The target, a TIGR03618 family F420-dependent PPOX class oxidoreductase from Microbacteriaceae: MSQSPVPADLVDLLERPLFGMLGTIRPNDTVQVNPMWFEYDGEHLRFTHTTYRQKYRNLAHNPAMSLLVVDPDDPMRFLECRGKLVEIVPDPTGAFYSRLDARYGSADPMTPPDAVDRIILVMSIERTQRK

The starting nanobody: QVQLVESGGGSVQAGGSLRLSCAASGSTSSIDDMGWFRQAPGKEREGVAALNLRKGTTYYADSVKGRFTVSLDNAKNTVYLQMNSLKPEDTALYYCAASGPENDMGPRPEFMNYWGQGTQVTVSA

Predicted structure:
Amino acid sequence: MSQSPVPADLVDLLERPLFGMLGTIRPNDTVQVNPMWFEYDGEHLRFTHTTYRQKYRNLAHNPAMSLLVVDPDDPMRFLECRGKLVEIVPDPTGAFYSRLDARYGSADPMTPPDAVDRIILVMSIERTQRK
Amino acid sequence: QVQLVESGGGSVQAGGSLRLSCAASGSTSSIDDMGWFRQAPGKEREGVAALNLRKGTTYYADSVKGRFTVSLDNAKNTVYLQMNSLKPEDTALYYCAASGPENDMGPRPEFMNYWGQGTQVTVSA
């Protein structure tokens, strides 16, 4: 049982296959922002990643996460979700990567060459900011 | 910053072979993935092959599987694409691309951080 602070009139920004700008904290306490595929399940945000790339190290250092999604048709319409890493789920077949690939428009989703190192980062949504 | 320079393109007859090279310079120790892409005139750019540098695993498009091989020479910071049994439909401008650990959704073109200028491959019937 979880209550989401996502405004009902902006939930489409999480349900559409839009790129999200994900912010994390590097081990030297500086900020890093990257565009990411993501999936929203009504409660959590999920991202495909690997155990050897930088965001994994960032989140081991500091679990804080911020995702900004901007309406591509109106740059003044946006939603920022703030939360933290709450779970890491193994994805060794790359099935979640392939699902996101299809969600973001691929007619022939691929199994990534790094599938054995793939994980799912599960992010809580604890606060939101809107325009 | 990473710079990528492709070479080894040229003209061959169908059934021939070519080996493309992609020399990387700059901050190359941070590259996790490299891929080869191609674009024929008037067509969309398409993925050909990819290599995960950490694990050595590879991906090939179905159209080139069994004919093309990607490999890495760490000492030279160079990735190769060995192209055998070439067909006229392989004619294209071939690009090398790379991504680092900071923006790495895998070997999709929209997630590659660095691109070479391309090298032309022309296969005559």

The site spanned strands, loops and helices of the target. It combined aromatic and nonpolar residues (Phe19, Met36, Trp37, Tyr52, Met110, Pro113) with charged ones (Arg26, Arg53, Asp101, Asp117). The nanobody's CDR1 lay by Tyr52 and Arg53, its CDR2 ran from Tyr52 to the region of Pro113, and its CDR3 reached from Arg26 across to Trp37. Residues are numbered sequentially along each chain, with no antibody scheme. All structures and changes in binding came from computation, not experiment. Each mutant was built on and compared with the template, the best design up to that point, and every replacement was in the nanobody.

Glu110→Pro, in CDR3, raised predicted affinity. The glutamate had only grazed the target's Phe19 and Trp37, whereas proline packed against Phe19, and the nanobody's Arg108 gained a hydrogen bond to the target's Ser106. A nonpolar ring probably suited this aromatic surface better than a carboxylate. The mutant became the template.

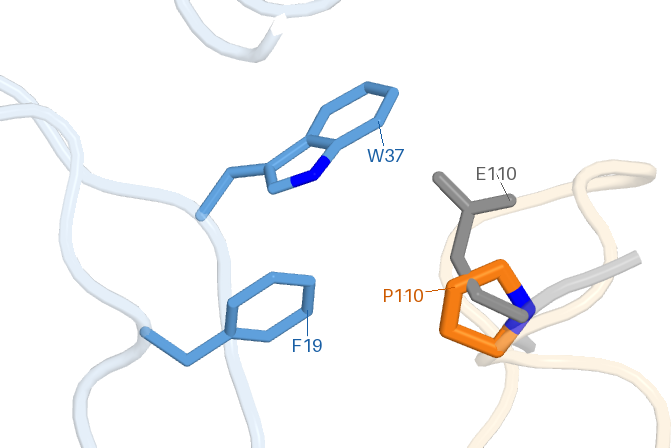
Glu110→Pro beside target Phe19 and Trp37, with the old side chain gray, the new one orange and target residues blue. These views use one predicted model apiece and draw its polar contacts as dashes; a bond that most other predictions lack is treated as absent in the text.

With Pro101→Val, also in CDR3, predicted affinity was lower. Proline had made a backbone-to-backbone hydrogen bond with the target's Gln54. The mutant could not be placed reliably, so its contacts offered no explanation, and proline stayed.

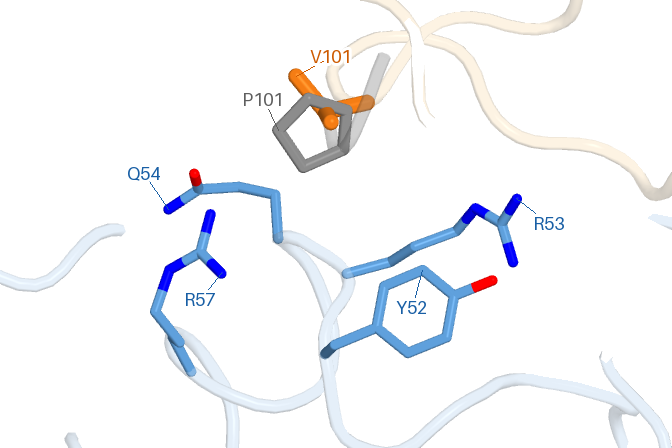
Pro101→Val with target Tyr52, Arg53, Gln54 and Arg57.

Lys55→Arg, in CDR2, gave higher predicted affinity and was kept. Both side chains lay against the target's Val116 and formed a salt bridge with its Asp117. Elsewhere, the nanobody's Asp104 gained packing against target His49 and lost its salt bridge to Arg53. Arginine's broad guanidinium group may have paired better with the aspartate, though the contacts alone did not show why it was preferred.

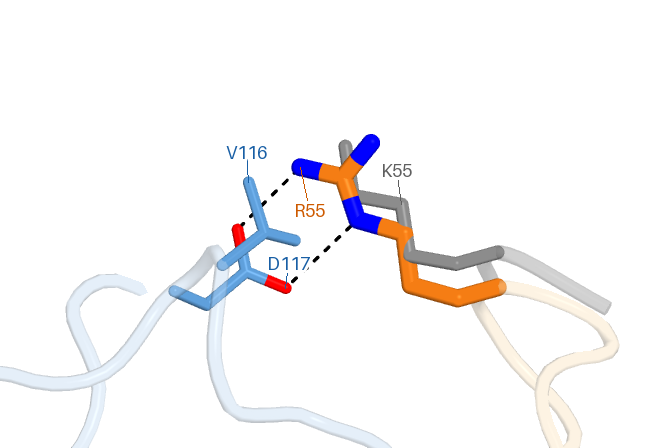
Lys55→Arg with target Val116 and Asp117.

Combining Pro101→Val with Gly106→Asp in CDR3 made predicted affinity much lower. In the template, proline had lightly touched the target's Arg53 and Gln54, and glycine its Tyr97 and Arg118. No dependable pose emerged for the mutant, which was dropped. Aspartate may have crowded the loop or restricted a bend that glycine allowed, but it was never tested alone.

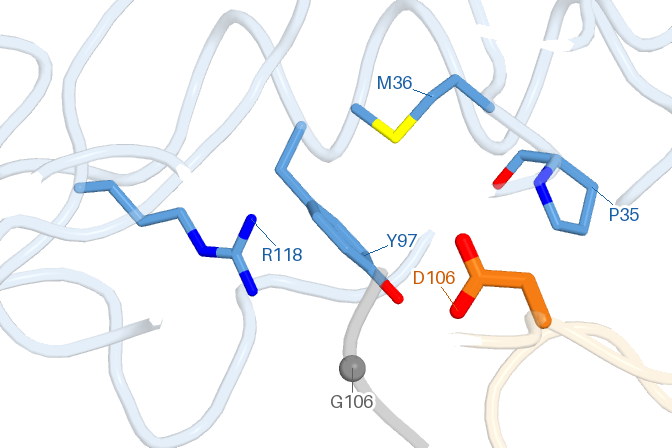
Gly106→Asp, laid onto the template's pose, with target Pro35, Met36, Tyr97 and Arg118.

The CDR3 pair Pro101→Ile and Met105→Phe lowered predicted affinity sharply. Isoleucine packed against the target's Tyr52 and made a backbone hydrogen bond with Gln54. Methionine had rested on target Met36, Trp37 and Thr48, with its backbone bonded to Tyr97; phenylalanine instead lay on Pro35, with its backbone bonded to Arg53. The nanobody's Asp104 also lost a backbone hydrogen bond to target Arg118. These changes suggested a displaced loop, for which either replacement could have been responsible. Neither was retained.

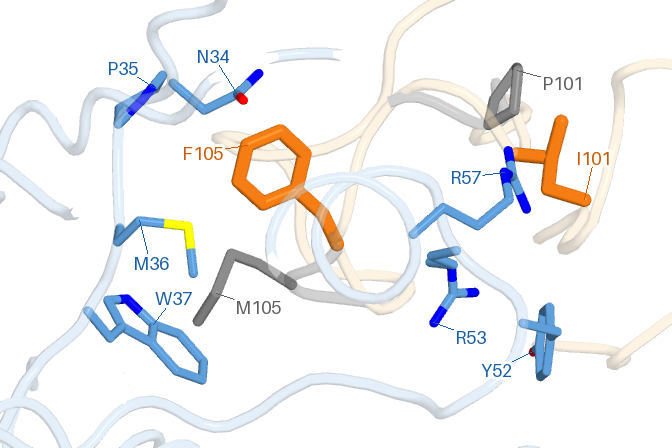
Met105→Phe and Pro101→Ile with target residues including Pro35, Met36, Trp37, Tyr52 and Arg53.

For Arg54→Lys in CDR2 together with Arg108→Tyr in CDR3, predicted affinity was far lower. Lysine preserved the packing on the target's Tyr52. Arg108, however, had packed on target Trp37 and Met110, formed a salt bridge with Asp101, and donated hydrogen bonds to Ser106 and the backbone of Asp108. Tyrosine kept only the Trp37 contact. The nanobody's Asp32 and Phe111 also lost their respective contacts with target Arg53 and Phe19. The broken polar network was the likelier cause, although the replacements were not separated, and both arginines stayed.

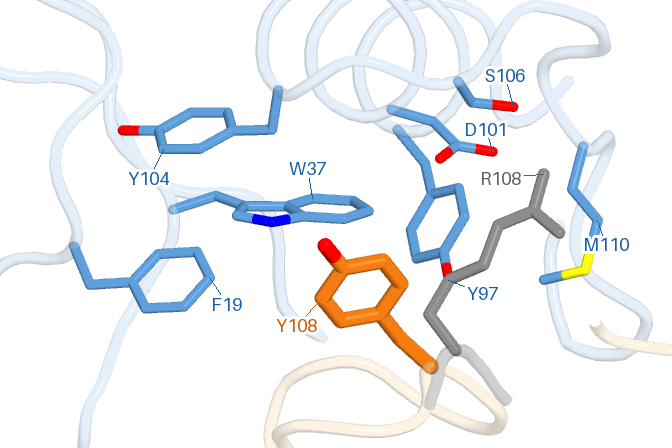
Arg108→Tyr with target residues including Trp37, Asp101, Ser106 and Met110.

When Pro101→Val was paired with Phe111→Leu in CDR3, predicted affinity fell steeply. Valine this time made the backbone hydrogen bond to the target's Gln54. Phenylalanine had packed against target Phe19 and Trp37, but leucine found no lasting contact, and the nanobody's Arg108 lost its bond to target Ser106. Leucine probably lacked the reach and flat face to meet those rings, though valine had already been unfavorable alone. The template was unchanged.

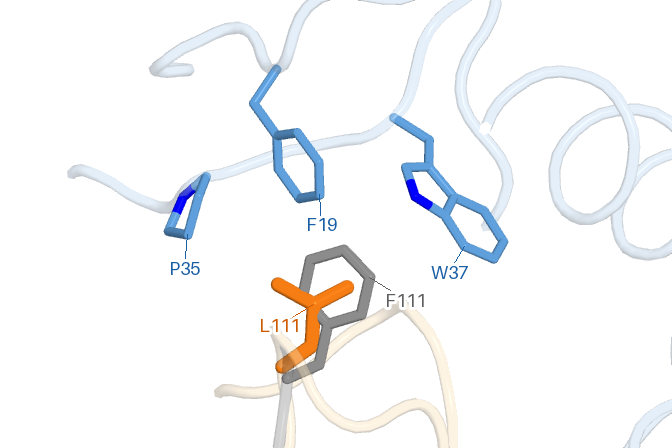
Phe111→Leu with target Phe19, Pro35 and Trp37.

Tyr59→Trp, in CDR2, led to higher predicted affinity. Either ring packed against the target's Met110 and Pro113, and the larger indole plausibly covered this nonpolar patch more fully. The gain came even though the nanobody's Asp32 lost its salt bridge to target Arg53 and its Asp104 lost a backbone hydrogen bond to Arg118. Tryptophan was carried forward.

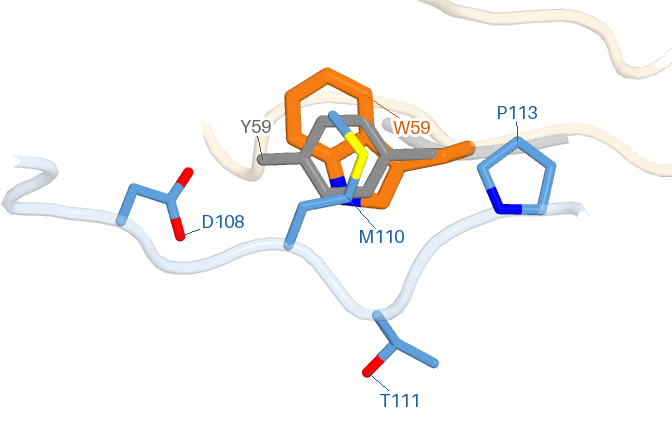
Tyr59→Trp with target Asp108, Met110, Thr111 and Pro113.

Met105→Gly left predicted affinity about the same. Methionine's packing on the target's Met36, Trp37 and Thr48 disappeared, and glycine merely brushed Arg53, Tyr97 and Arg118. The backbone hydrogen bond to target Arg118 passed from nanobody position 105 to its neighbor Asp104. For all its contacts, the methionine side chain apparently contributed little net benefit. With no gain from glycine, the template stood.

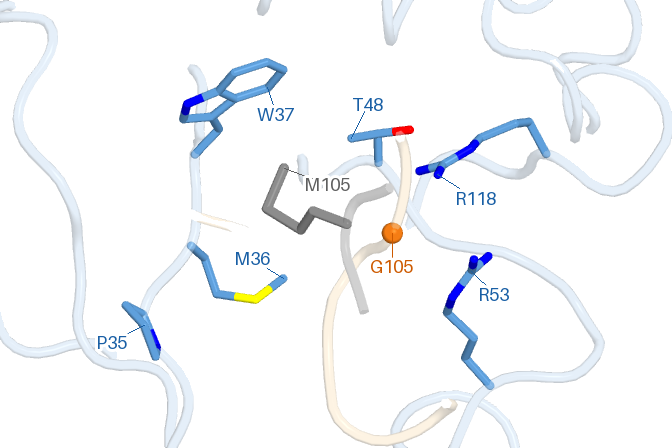
Met105→Gly with target residues including Met36, Trp37, Thr48 and Arg118.

The mutant carrying Arg54→Asn and Arg108→His had lower predicted affinity and was set aside. Asparagine still lay against the target's Tyr52. Histidine packed on target Trp37, Tyr97 and Asp101 and hydrogen-bonded to that aspartate, but lacked arginine's salt bridge and its links to Ser106, Asp108 and Met110. A shorter, mostly neutral side chain seemed a poor substitute here, though asparagine may also have contributed.

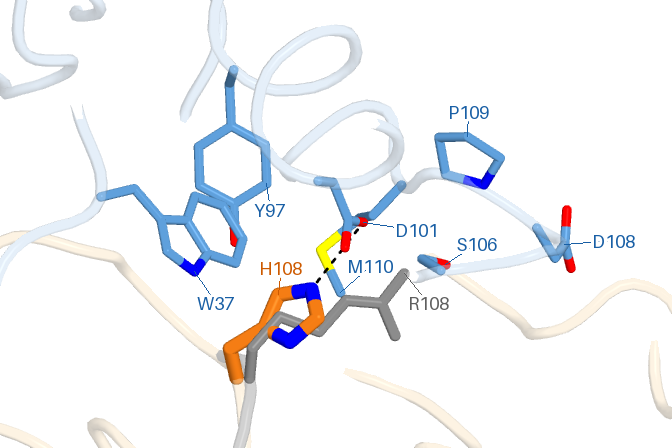
Arg108→His with target residues including Trp37, Tyr97, Asp101 and Ser106.

Thr58→Ser in CDR2 and Met105→Pro in CDR3 together raised predicted affinity. Serine, like threonine, only skimmed the target's Pro113. Proline packed against target Trp37 and Tyr97, giving up Met36 and Thr48 while keeping the backbone hydrogen bond to Arg118. The nanobody's Gly100 gained a backbone hydrogen bond to target Arg53, and its Asp104 switched salt-bridge partners from target Lys55 to Arg53. Proline may have steadied the loop in a favorable shape, but neither replacement was tested singly. Both entered the template.

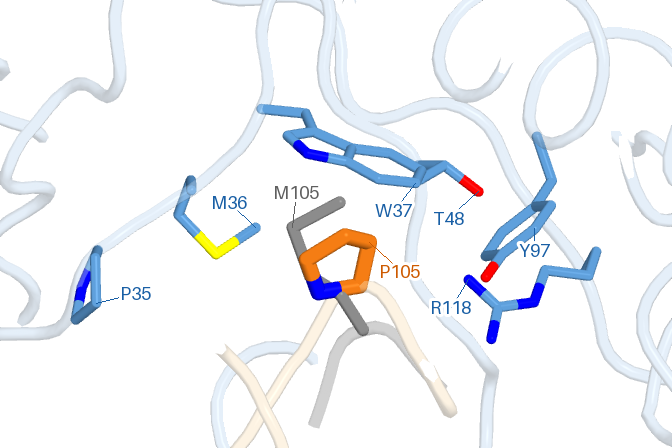
Met105→Pro with target residues including Met36, Trp37, Tyr97 and Arg118.

On reversion of position 59, Trp59→Tyr, predicted affinity was lower. Tyrosine met the same target residues, Met110 and Pro113, so the difference presumably lay in how much of them each ring covered. This agreed with the earlier exchange in the opposite direction, and tryptophan remained.

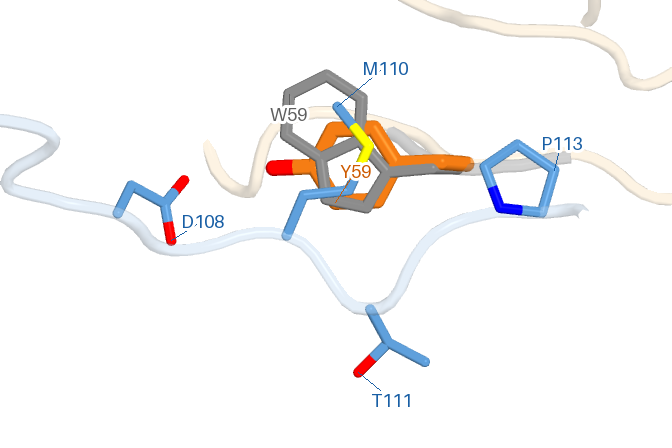
Trp59→Tyr with target Asp108, Met110, Thr111 and Pro113.

Arg108→His on its own lowered predicted affinity. Histidine retained contact with the target's Trp37 and a hydrogen bond to Asp101, but again lost the salt bridge and the links to Ser106, Asp108 and Met110. The nanobody's Trp59 also slipped off target Pro113, and its Gly100 lost the bond to Arg53. Arginine was kept, its length, charge and hydrogen-bond donors apparently being well matched to this acidic part of the site.

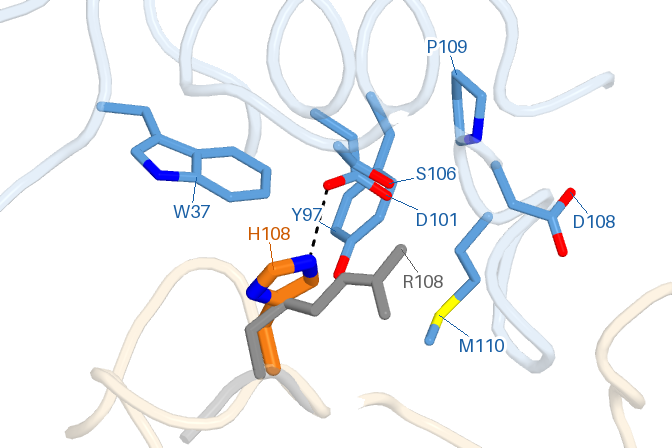
Arg108→His with target residues including Trp37, Asp101, Ser106, Asp108 and Met110.

With Arg54→Val in CDR2, predicted affinity was lower, and the replacement was discarded. Valine still packed on the target's Tyr52, while the nanobody's Trp59 lost contact with target Pro113. Arginine may have offered the tyrosine ring a longer surface or a cation–π interaction, but the contacts did not establish this.

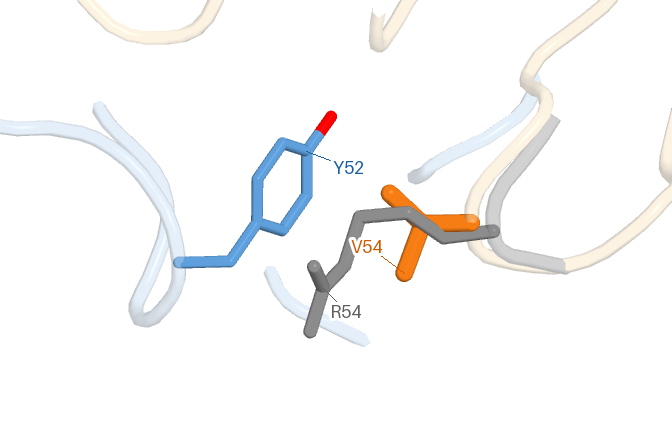
Arg54→Val with target Tyr52.

Asn52→Ser, in CDR2, made essentially no difference to predicted affinity. Serine kept the packing on the target's Pro113 and Asp114 but lost the hydrogen bond to Tyr52, while the nanobody's Ala50 gained contact with target Met110. That hydrogen bond seemed either dispensable or offset by the new packing. Asparagine stayed.

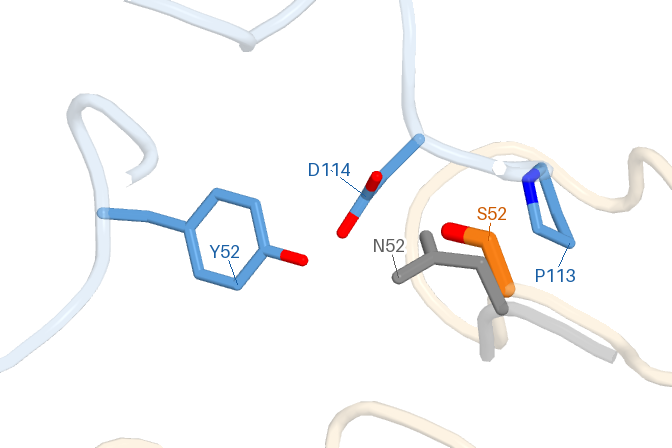
Asn52→Ser with target Tyr52, Pro113 and Asp114.

The best design overall carried Lys55→Arg, Thr58→Ser, Tyr59→Trp, Met105→Pro and Glu110→Pro. Its predicted affinity was much higher than that of the starting nanobody, and its interface was modelled with confidence.

Its sequence: QVQLVESGGGSVQAGGSLRLSCAASGSTSSIDDMGWFRQAPGKEREGVAALNLRRGTSWYADSVKGRFTVSLDNAKNTVYLQMNSLKPEDTALYYCAASGPENDPGPRPPFMNYWGQGTQVTVSA

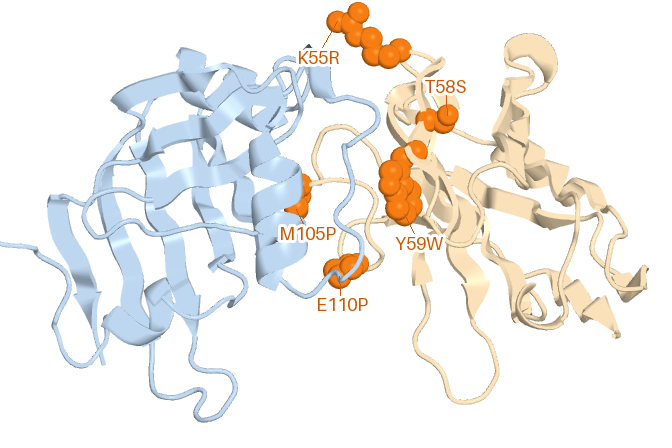
The whole final complex, with the target pale blue, the nanobody pale orange and side chains that differ from the start as orange spheres.

Taken together, the predictions favored rings against the target's nonpolar patches: tryptophan at nanobody position 59 over target Met110 and Pro113, proline at 110 against Phe19, and, less certainly, phenylalanine at 111 against Phe19 and Trp37. They favored arginine at nanobody position 108 for the network around target Asp101, at 55 opposite Asp117, and at 54 beside Tyr52. The nanobody's Asp33, Asp104 and Glu102 supplied salt bridges to target Arg53 and Arg26, although these positions were never varied.

Within CDR3, the predictions favored proline at 101 and, in company with Ser58, proline at 105. Position 105 also tolerated glycine, and CDR2 position 52 tolerated serine. The choices to avoid were valine at 101 or 54, histidine at 108, and a return to tyrosine at 59. Isoleucine at 101, phenylalanine at 105, aspartate at 106, tyrosine at 108 and leucine at 111 were also suspect, but each appeared only in a double mutant with much lower predicted affinity.